# Editing a minibinder against methionine–tRNA ligase

Target, methionine–tRNA ligase: MACGSLGYVTIGDFERLDIRVGRVVSVERVPRAKSLYRIKVDIGGGVIRQTIAGLVGHYAQEELQGKKVVFLANLKPKRFMGQVSEGMLLAAEAEGKVALLTIDRDVPEGSRVR

Starting binder: GPNAKYEVEEPFELNGKKMVLTLPAKSEKELDDKFEKVGDSLYPGYPIVDGIRYNLSDEEQDKLEKVLDRLEARVEEAKNQ

The predicted pose of the binder on its target:
């Protein structure tokens, strides 16, 4: 692929992504960082995943607590500054604003996004 | 600026390119804030340097963690002068 855009993916490529509805159960500031939260997400059946997200200044902790979110659960874990990130919250970003994806009708934590 | 009380620097390499983290600051609070913005830029291992986002290997990420550790030590040293 020689162009500056992403190429096509197949449906099989998409199906390799483990994307679930989750619920934020814990939000804490990350030490040594100004804009990062450490967020724990229940992704179903009480399975808790931790992620690091640059949401300070976009969301207050109380806005995040209990929020239904869209979580990519099979992103390769990364360790940094004594923290572990085990997935990713999906968000839209435009003009300096960050908006988390959520679910418009209530479904249980762990529901697969397809 | 011309009235900076602190001028903390830490040289490093990223993908063979030599760079310097530079934290001029007028106060301990500003110095801490600037150090924390470096932390923001590098976590979770996808730093933005000169407007370029890098996707680091595990090895490269380990090297940057050591750079941050050295920078933190320099910040603490500067405060204790």
């Amino acid at each position: 692929m020689a162009c500056g855009s992403l190429g096509y993916v197949t449906i099989g490529d998409f199906e390799r992504l483990d994307i679930r509805v989750g619920r934020v159960v814990s939000v804490e500031r990350v030490p040594r960082a100004k804009s990062l939260y450490r967020i724990k997400v229940d992704i179903g059946g009480g399975v808790i995943r931790q992620t690091i997200a640059g949401l300070v200044g976009h969301y207050a902790q109380e806005e995040l607590q209990g929020k239904k979110v869209v979580f990519l659960a099979n992103l390769k874990p990364k360790r940094f500054m004594g923290q572990v990130s085990e997935g990713m919250l999906l968000a839209a970003e435009a003009e300096g604003k960050v908006a988390l994806l959520t679910i418009d009708r209530d479904v249980p934590e762990g529901s697969r996004v397809r | 600026g011309p009235n900076a009380k602190y001028e903390v620097e830490e040289p490093f390499e990223l993908n063979g390119k030599k760079m310097v983290l530079t934290l001029p600051a007028k106060s301990e609070k500003e110095l801490d804030d600037k150090f924390e913005k470096v932390g923001d830029s590098l976590y979770p291992g996808y730093p933005i340097v000169d407007g370029i986002r890098y996707n680091l290997s595990d090895e490269e990420q380990d090297k940057l963690e050591k750079v941050l550790d050295r920078l933190e030590a320099r910040v603490e040293e500067a405060k204790n002068q």

The structures and the effect of each edit are inferred from computer predictions, not measured.

1. In the starting binder, the first template, Asp69 on helix 2 forms a salt bridge with target Arg32. Which direction does predicted binding move with Asp69Ala? Downward. The variant has no reliable placement on the target, perhaps because alanine gives up the charge pair and offers little in return.

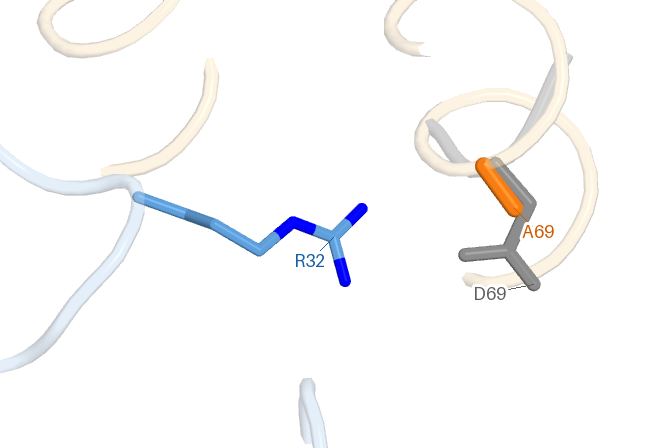
Asp69Ala near target Arg32, overlaid on the template's pose, with the old side chain gray, the new one orange and the target blue. These views use one predicted model apiece and draw its polar contacts as dashes; the discussion ignores those that don't recur across predictions.

2. Binder Glu36 on helix 1 lies against target Arg32, Ala33 and Lys34. On helix 2, Gln61 grazes target Lys78, Arg79 and Phe80, while Leu68 rests on target Phe80 and Met81. Is a variant with Glu36Asp, Gln61Lys and Leu68Tyr worth pursuing? No, it is predicted to bind worse. Its position is uncertain, and no single edit can be blamed.

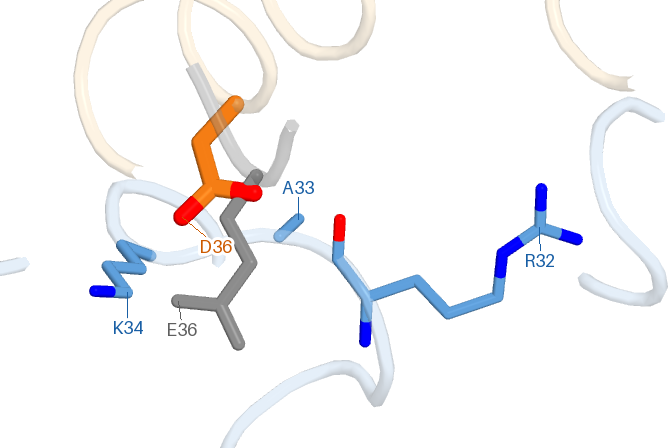
Glu36Asp beside target Arg32, Ala33 and Lys34.

3. Would you expect Glu36Leu, which removes the binder's charge next to target Arg32, Ala33 and Lys34, to destabilise the complex? No, the complex is predicted to be stabilised, and this variant becomes the template. Leucine keeps those neighbours, and its backbone hydrogen-bonds to that of target Lys34. This spot seems to reward nonpolar bulk over charge, plausibly because arginine and lysine have long hydrocarbon stems.

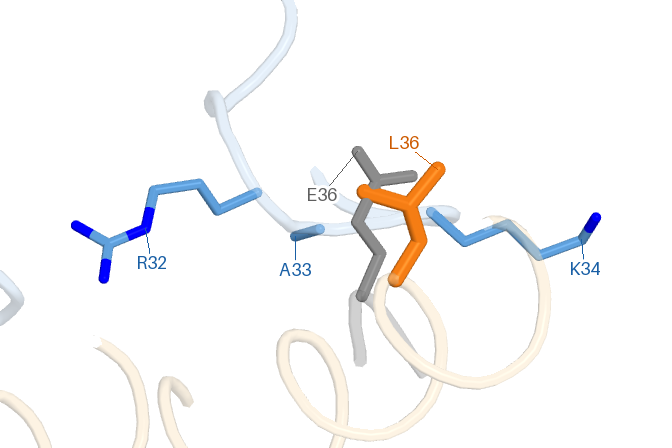
Glu36Leu beside target Arg32, Ala33 and Lys34.

4. Binder Asp40 on helix 1 hydrogen-bonds to the backbone of target Lys34 and Ser35, and to the serine's side chain. If Asp40Pro were made, would binding suffer? Yes, predicted binding falls sharply, and no convincing arrangement emerges. Proline cannot replace those side-chain hydrogen bonds and may also distort the helix.

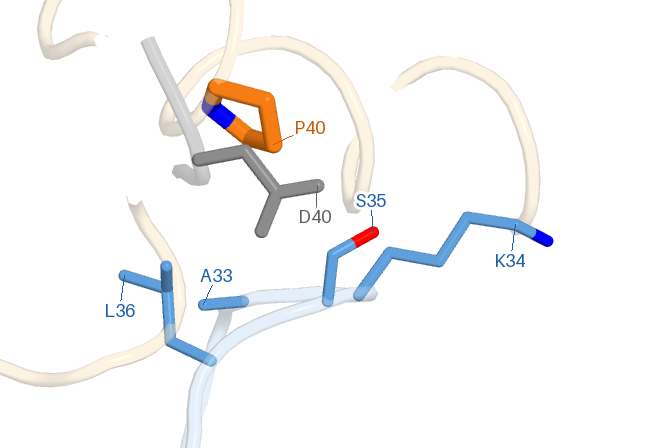
Asp40Pro overlaid on the template's pose, with target Ala33, Lys34, Ser35 and Leu36.

5. Binder Glu72 on helix 2 makes a salt bridge with target Arg32. Which way does predicted binding move with Glu72Ile? Steeply downward. The binder can no longer be placed with confidence, which suggests that this arginine needs an acidic partner here.

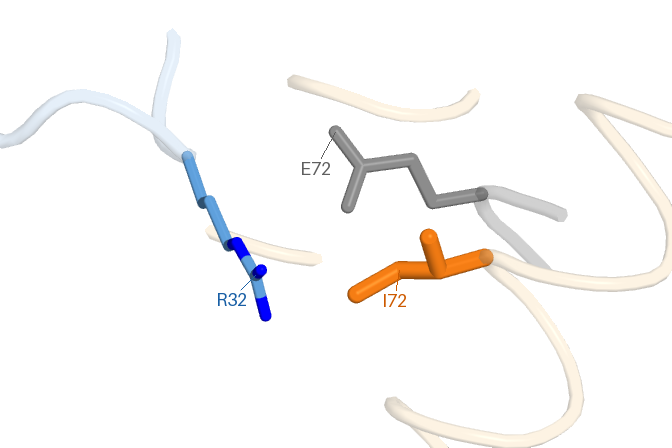
Glu72Ile next to target Arg32.

6. Binder Tyr43 on helix 1 contacts target Val30, Ala33, Leu36, Phe80 and Met81. Is Tyr43Met worth pursuing? Yes, it is predicted to bind far better, and the edit joins the template. Methionine meets target Val30, Arg32 and Met81, while binder Pro44 gains contact with target Leu36. A slender, flexible side chain may fit this largely nonpolar patch more easily than a rigid ring with a hydroxyl.

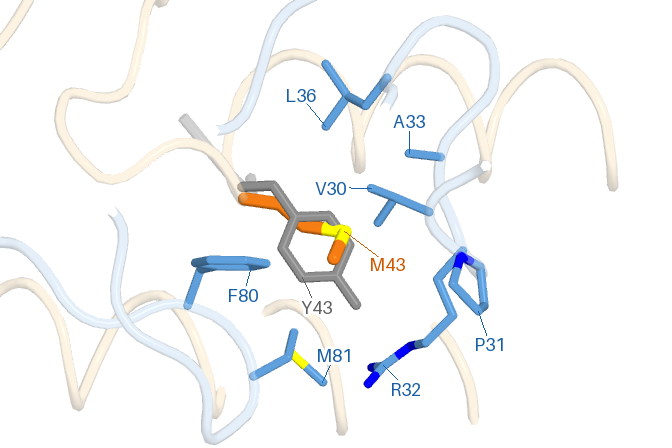
Tyr43Met among target Val30, Arg32, Ala33, Leu36, Phe80 and Met81.

7. Binder Tyr46, in a loop, leans on target Leu75 and Lys78 and hydrogen-bonds to the backbone of target Lys76. Would you expect Tyr46Val to destabilise the complex? Yes, the modelled complex is much less stable. Valine only brushes target Ile52, and the binder shifts. It probably lacks both the reach and the polar tip to hold this loop against the target.

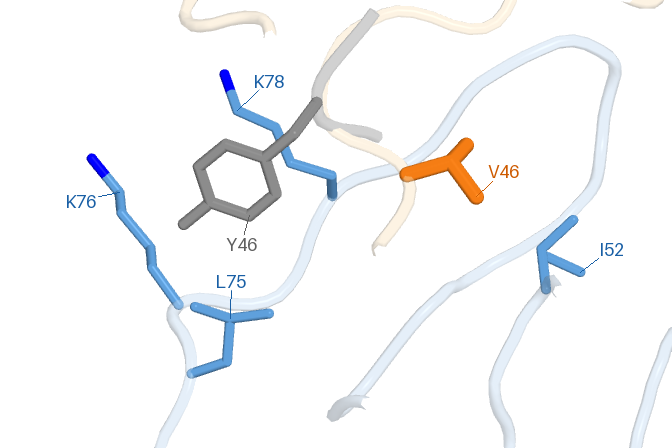
Tyr46Val with target Ile52, Leu75, Lys76 and Lys78.

8. The binder's loop residue Pro44 touches target Leu36, its Tyr46 engages target Leu75, Lys76 and Lys78, and its Glu72 pairs with target Arg32. With Pro44Asn, Tyr46Phe and Glu72Gln together, would binding suffer? Yes, a large loss is predicted, with no dependable pose. Removing both a hydroxyl and a charge could explain it, though the edits' effects cannot be separated.

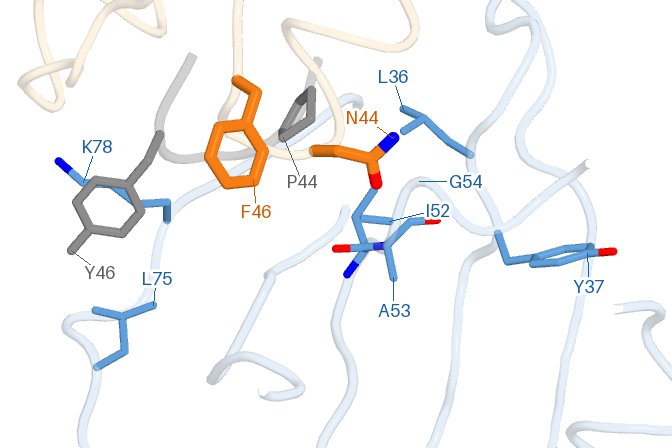
Pro44Asn and Tyr46Phe overlaid on the template's pose, near target Leu36, Ile52, Leu75 and Lys78.

9. Tyr46Phe alone keeps the binder ring that lies on target Leu75 and Lys78 but removes its hydroxyl. Where does predicted binding go? Down. The hydrogen bond to the backbone of target Lys76 is gone, and the ring now only skims its neighbours. The hydroxyl likely anchors the ring, while the larger loss with valine suggests that the ring also contributes.

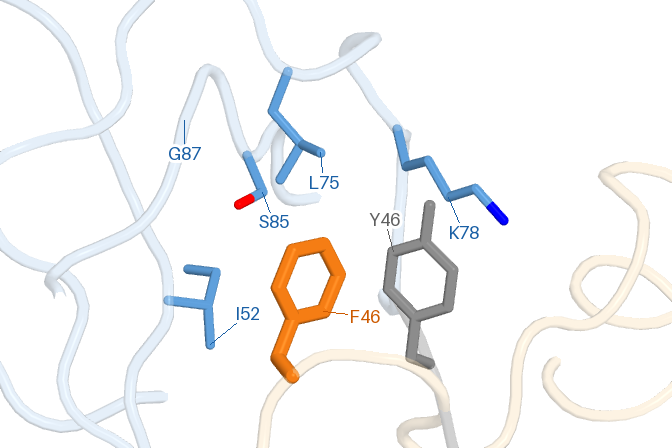
Tyr46Phe, with the template overlaid on the new pose, near target Ile52, Leu75 and Lys78.

10. Binder Ser41 on helix 1 has no consistent target contact, binder Leu68 touches target Arg32 and Met81, and binder Asp69 pairs with that arginine. Is the combination of Ser41Met, Leu68Phe and Asp69Leu worth pursuing? Yes, predicted binding improves, and all three enter the template. Met41 still has no steady partner, Phe68 spans target Arg32, Phe80 and Met81, and Leu69 meets target Met81. Binder Gln61 also gains a hydrogen bond to the backbone of target Arg79. Added nonpolar packing may repay the lost salt bridge as alanine did not, but no edit can take sole credit.

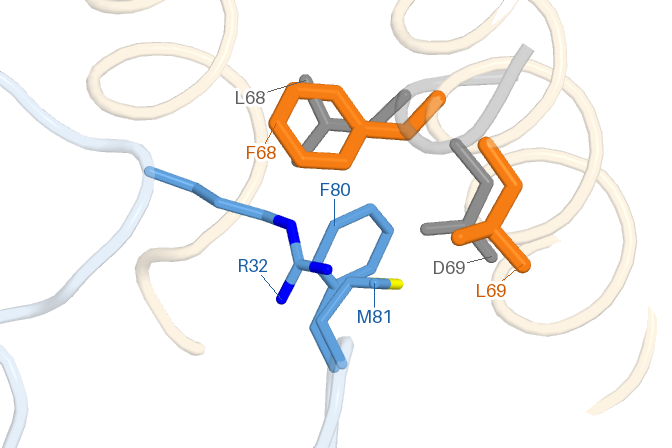
Leu68Phe and Asp69Leu with target Arg32, Phe80 and Met81.

11. Binder Lys37 on helix 1 touches target Lys34, binder Pro44 touches target Leu36, and Lys63 on helix 2 has no regular target partner. Would you expect Lys37Arg, Pro44Leu and Lys63Glu to destabilise the complex? No, predicted stability stays about the same, and the template is unchanged. Leu44 reaches target Leu36, Ile52 and Ala53, but Arg37 puts positive charge near target Lys34, and hydrogen bonds to the backbone of target Lys34 and Arg79 are lost. Gains and losses may cancel.

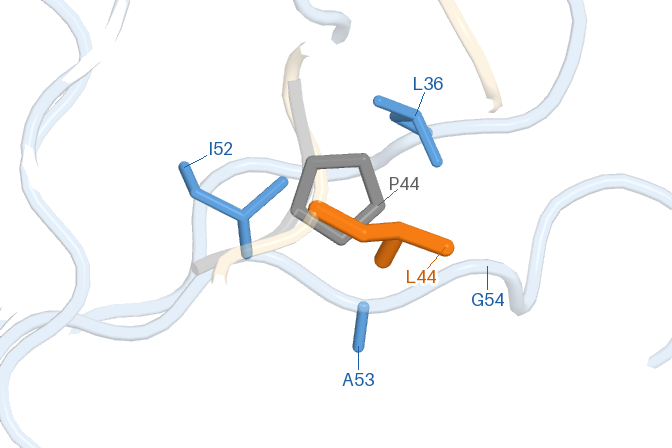
Pro44Leu with target Leu36, Ile52, Ala53 and Gly54.

12. Binder Gln61 hydrogen-bonds to the backbone of target Arg79. If Gln61Leu were made, would binding suffer? Yes, it is predicted to weaken. Leucine makes only glancing contact with target Arg79 and Phe80, and binder Tyr46 and Asn55 lose their hydrogen bonds to the target too. The amide probably helps secure this polar part of the interface.

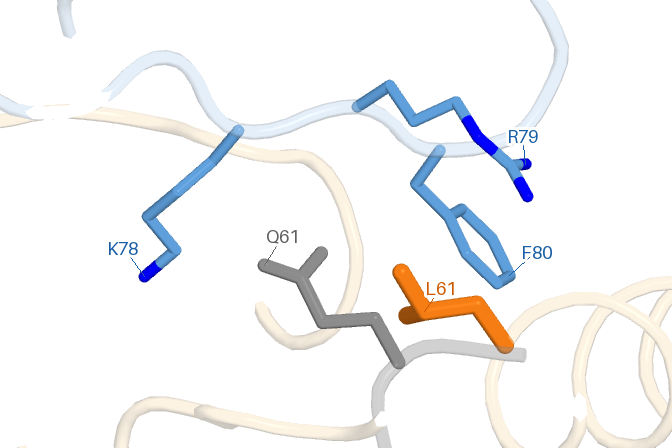
Gln61Leu beside target Lys78, Arg79 and Phe80.

13. Binder Leu69 rests against target Met81. Which direction does predicted binding move with Leu69Trp? Far downward. Tryptophan still touches that methionine, but binder Met43 loses target Arg32, binder Pro44 loses target Leu36, and binder Tyr46 loses its hydrogen bond. The bulky ring may disturb the fit, although similar changes accompany milder losses, so the contacts do not explain the size of this one.

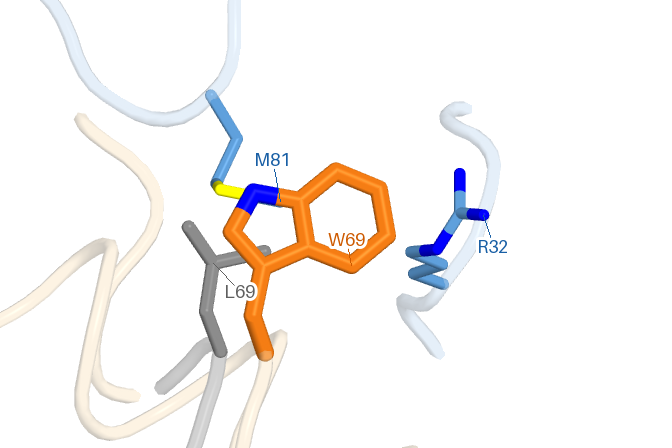
Leu69Trp near target Arg32 and Met81.

14. Binder Asn55, in a loop, hydrogen-bonds to target Lys78. Is Asn55Leu worth pursuing? No, its computed binding is worse. Leucine finds no lasting contact, and binder Tyr46 also loses its bond to target Lys76. A hydrogen-bond acceptor apparently suits the lysine better than a hydrocarbon does.

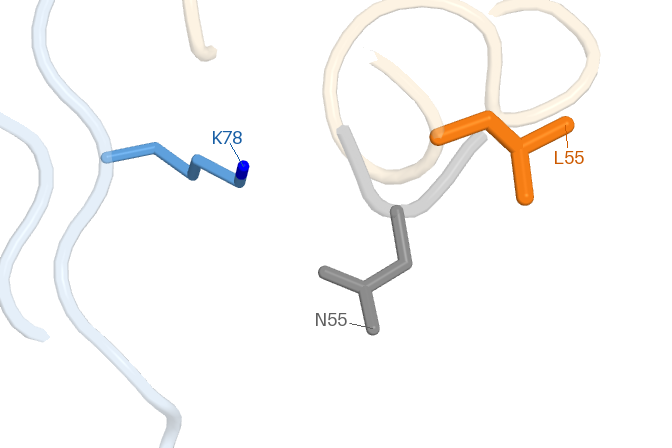
Asn55Leu next to target Lys78.

15. Binder Pro44 touches target Leu36, binder Tyr46 holds target Leu75, Lys76 and Lys78, and Leu64 on helix 2 lies against target Phe80. Would you expect Pro44Leu, Tyr46Phe and Leu64Met to destabilise the complex? Yes, it is predicted to be less stable. Leu44 adds contact with target Ile52, but Phe46 disengages and Met64 scarcely reaches target Phe80. Tyr46Phe is a likely contributor, since it is unfavorable alone.

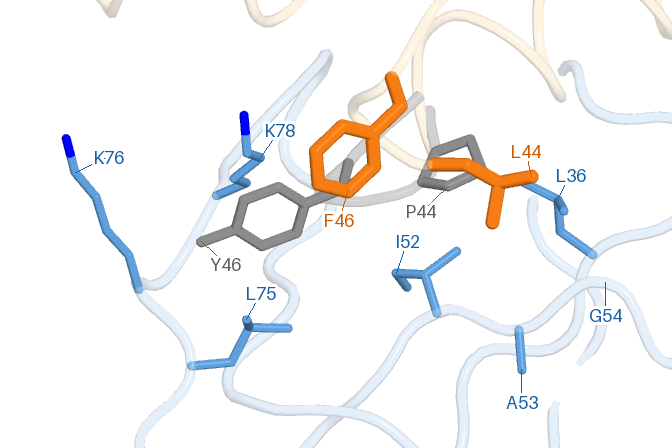
Pro44Leu and Tyr46Phe with target Leu36, Ile52, Leu75, Lys76 and Lys78.

16. On the binder's helix 1, Phe35 grazes target Arg32, and Leu36 lies along target Arg32, Ala33 and Lys34. Binder Leu69 meets target Met81. If Phe35Asn, Leu36Trp and Leu69Phe were made, would binding suffer? Yes, predicted binding drops heavily. No trustworthy pose is available to explain why, though crowding by large rings at the two leucine sites is plausible.

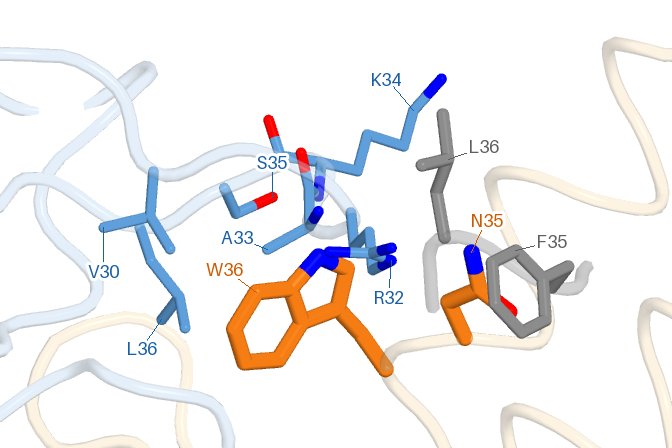
Leu36Trp and Phe35Asn overlaid on the template's pose, near target Arg32, Ala33 and Lys34.

17. Binder Phe35 and Leu36 sit by the target loop around Arg32, while Val38 on the same helix makes no steady target contact. Which way does predicted binding move with Phe35Tyr, Leu36Ala and Val38Leu? Sharply downward. Tyr35 settles against target Arg32, but Ala36 loses that residue and the backbone hydrogen bond to target Lys34. Losing the leucine's bulk may be responsible, though that edit is not tested alone.

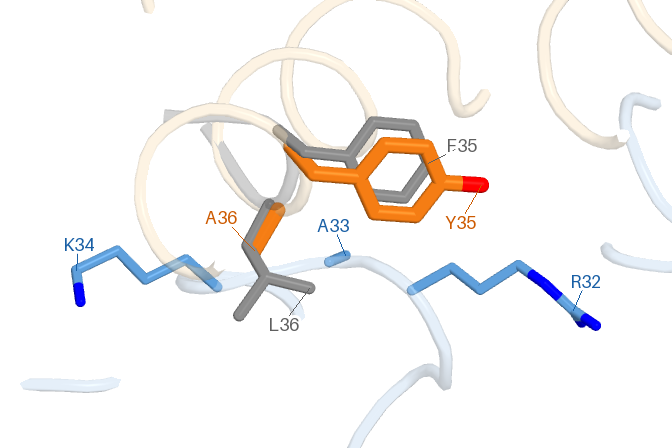
Leu36Ala and Phe35Tyr beside target Arg32, Ala33 and Lys34.

The best design overall is the template from trial 10, which is predicted to bind far better than the start. It carries Glu36Leu, Ser41Met, Tyr43Met, Leu68Phe and Asp69Leu.

Its sequence: GPNAKYEVEEPFELNGKKMVLTLPAKSEKELDDKFLKVGDMLMPGYPIVDGIRYNLSDEEQDKLEKVFLRLEARVEEAKNQ

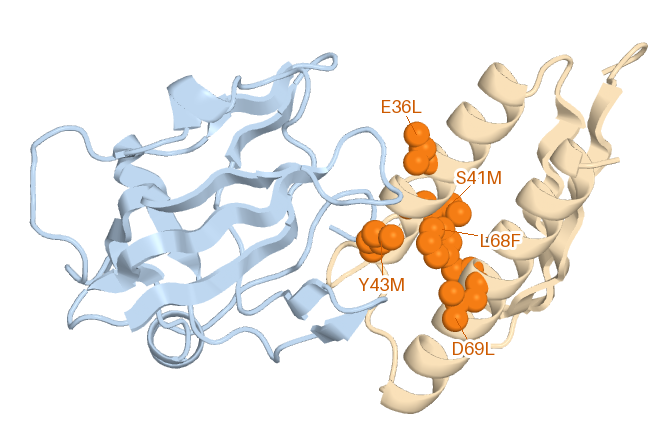
The whole final complex, with the target pale blue, the binder pale orange and side chains that differ from the start as orange spheres.

The predictions favor well-sized nonpolar side chains against the target's Arg32 to Leu36 stretch and its Phe80 and Met81. On the binder, leucine at 36 and methionine at 43 have the clearest support, while phenylalanine at 68 and leucine at 69 are supported as part of a group. Binder Leu42, Leu64 and Glu65 add to the packing around target Phe80.

Around that packing, the predictions favor keeping specific polar partners: Asp40 for target Lys34 and Ser35, Glu72 for target Arg32, Tyr46 for the backbone of target Lys76, Asn55 for target Lys78, and Gln61 for the backbone of target Arg79. They argue against making these binder positions nonpolar, even by removing just the tyrosine's hydroxyl, and against proline at 40 or tryptophan at 69. More tentatively, since the evidence comes from combined edits, they also disfavor a side chain much larger or smaller than leucine at 36.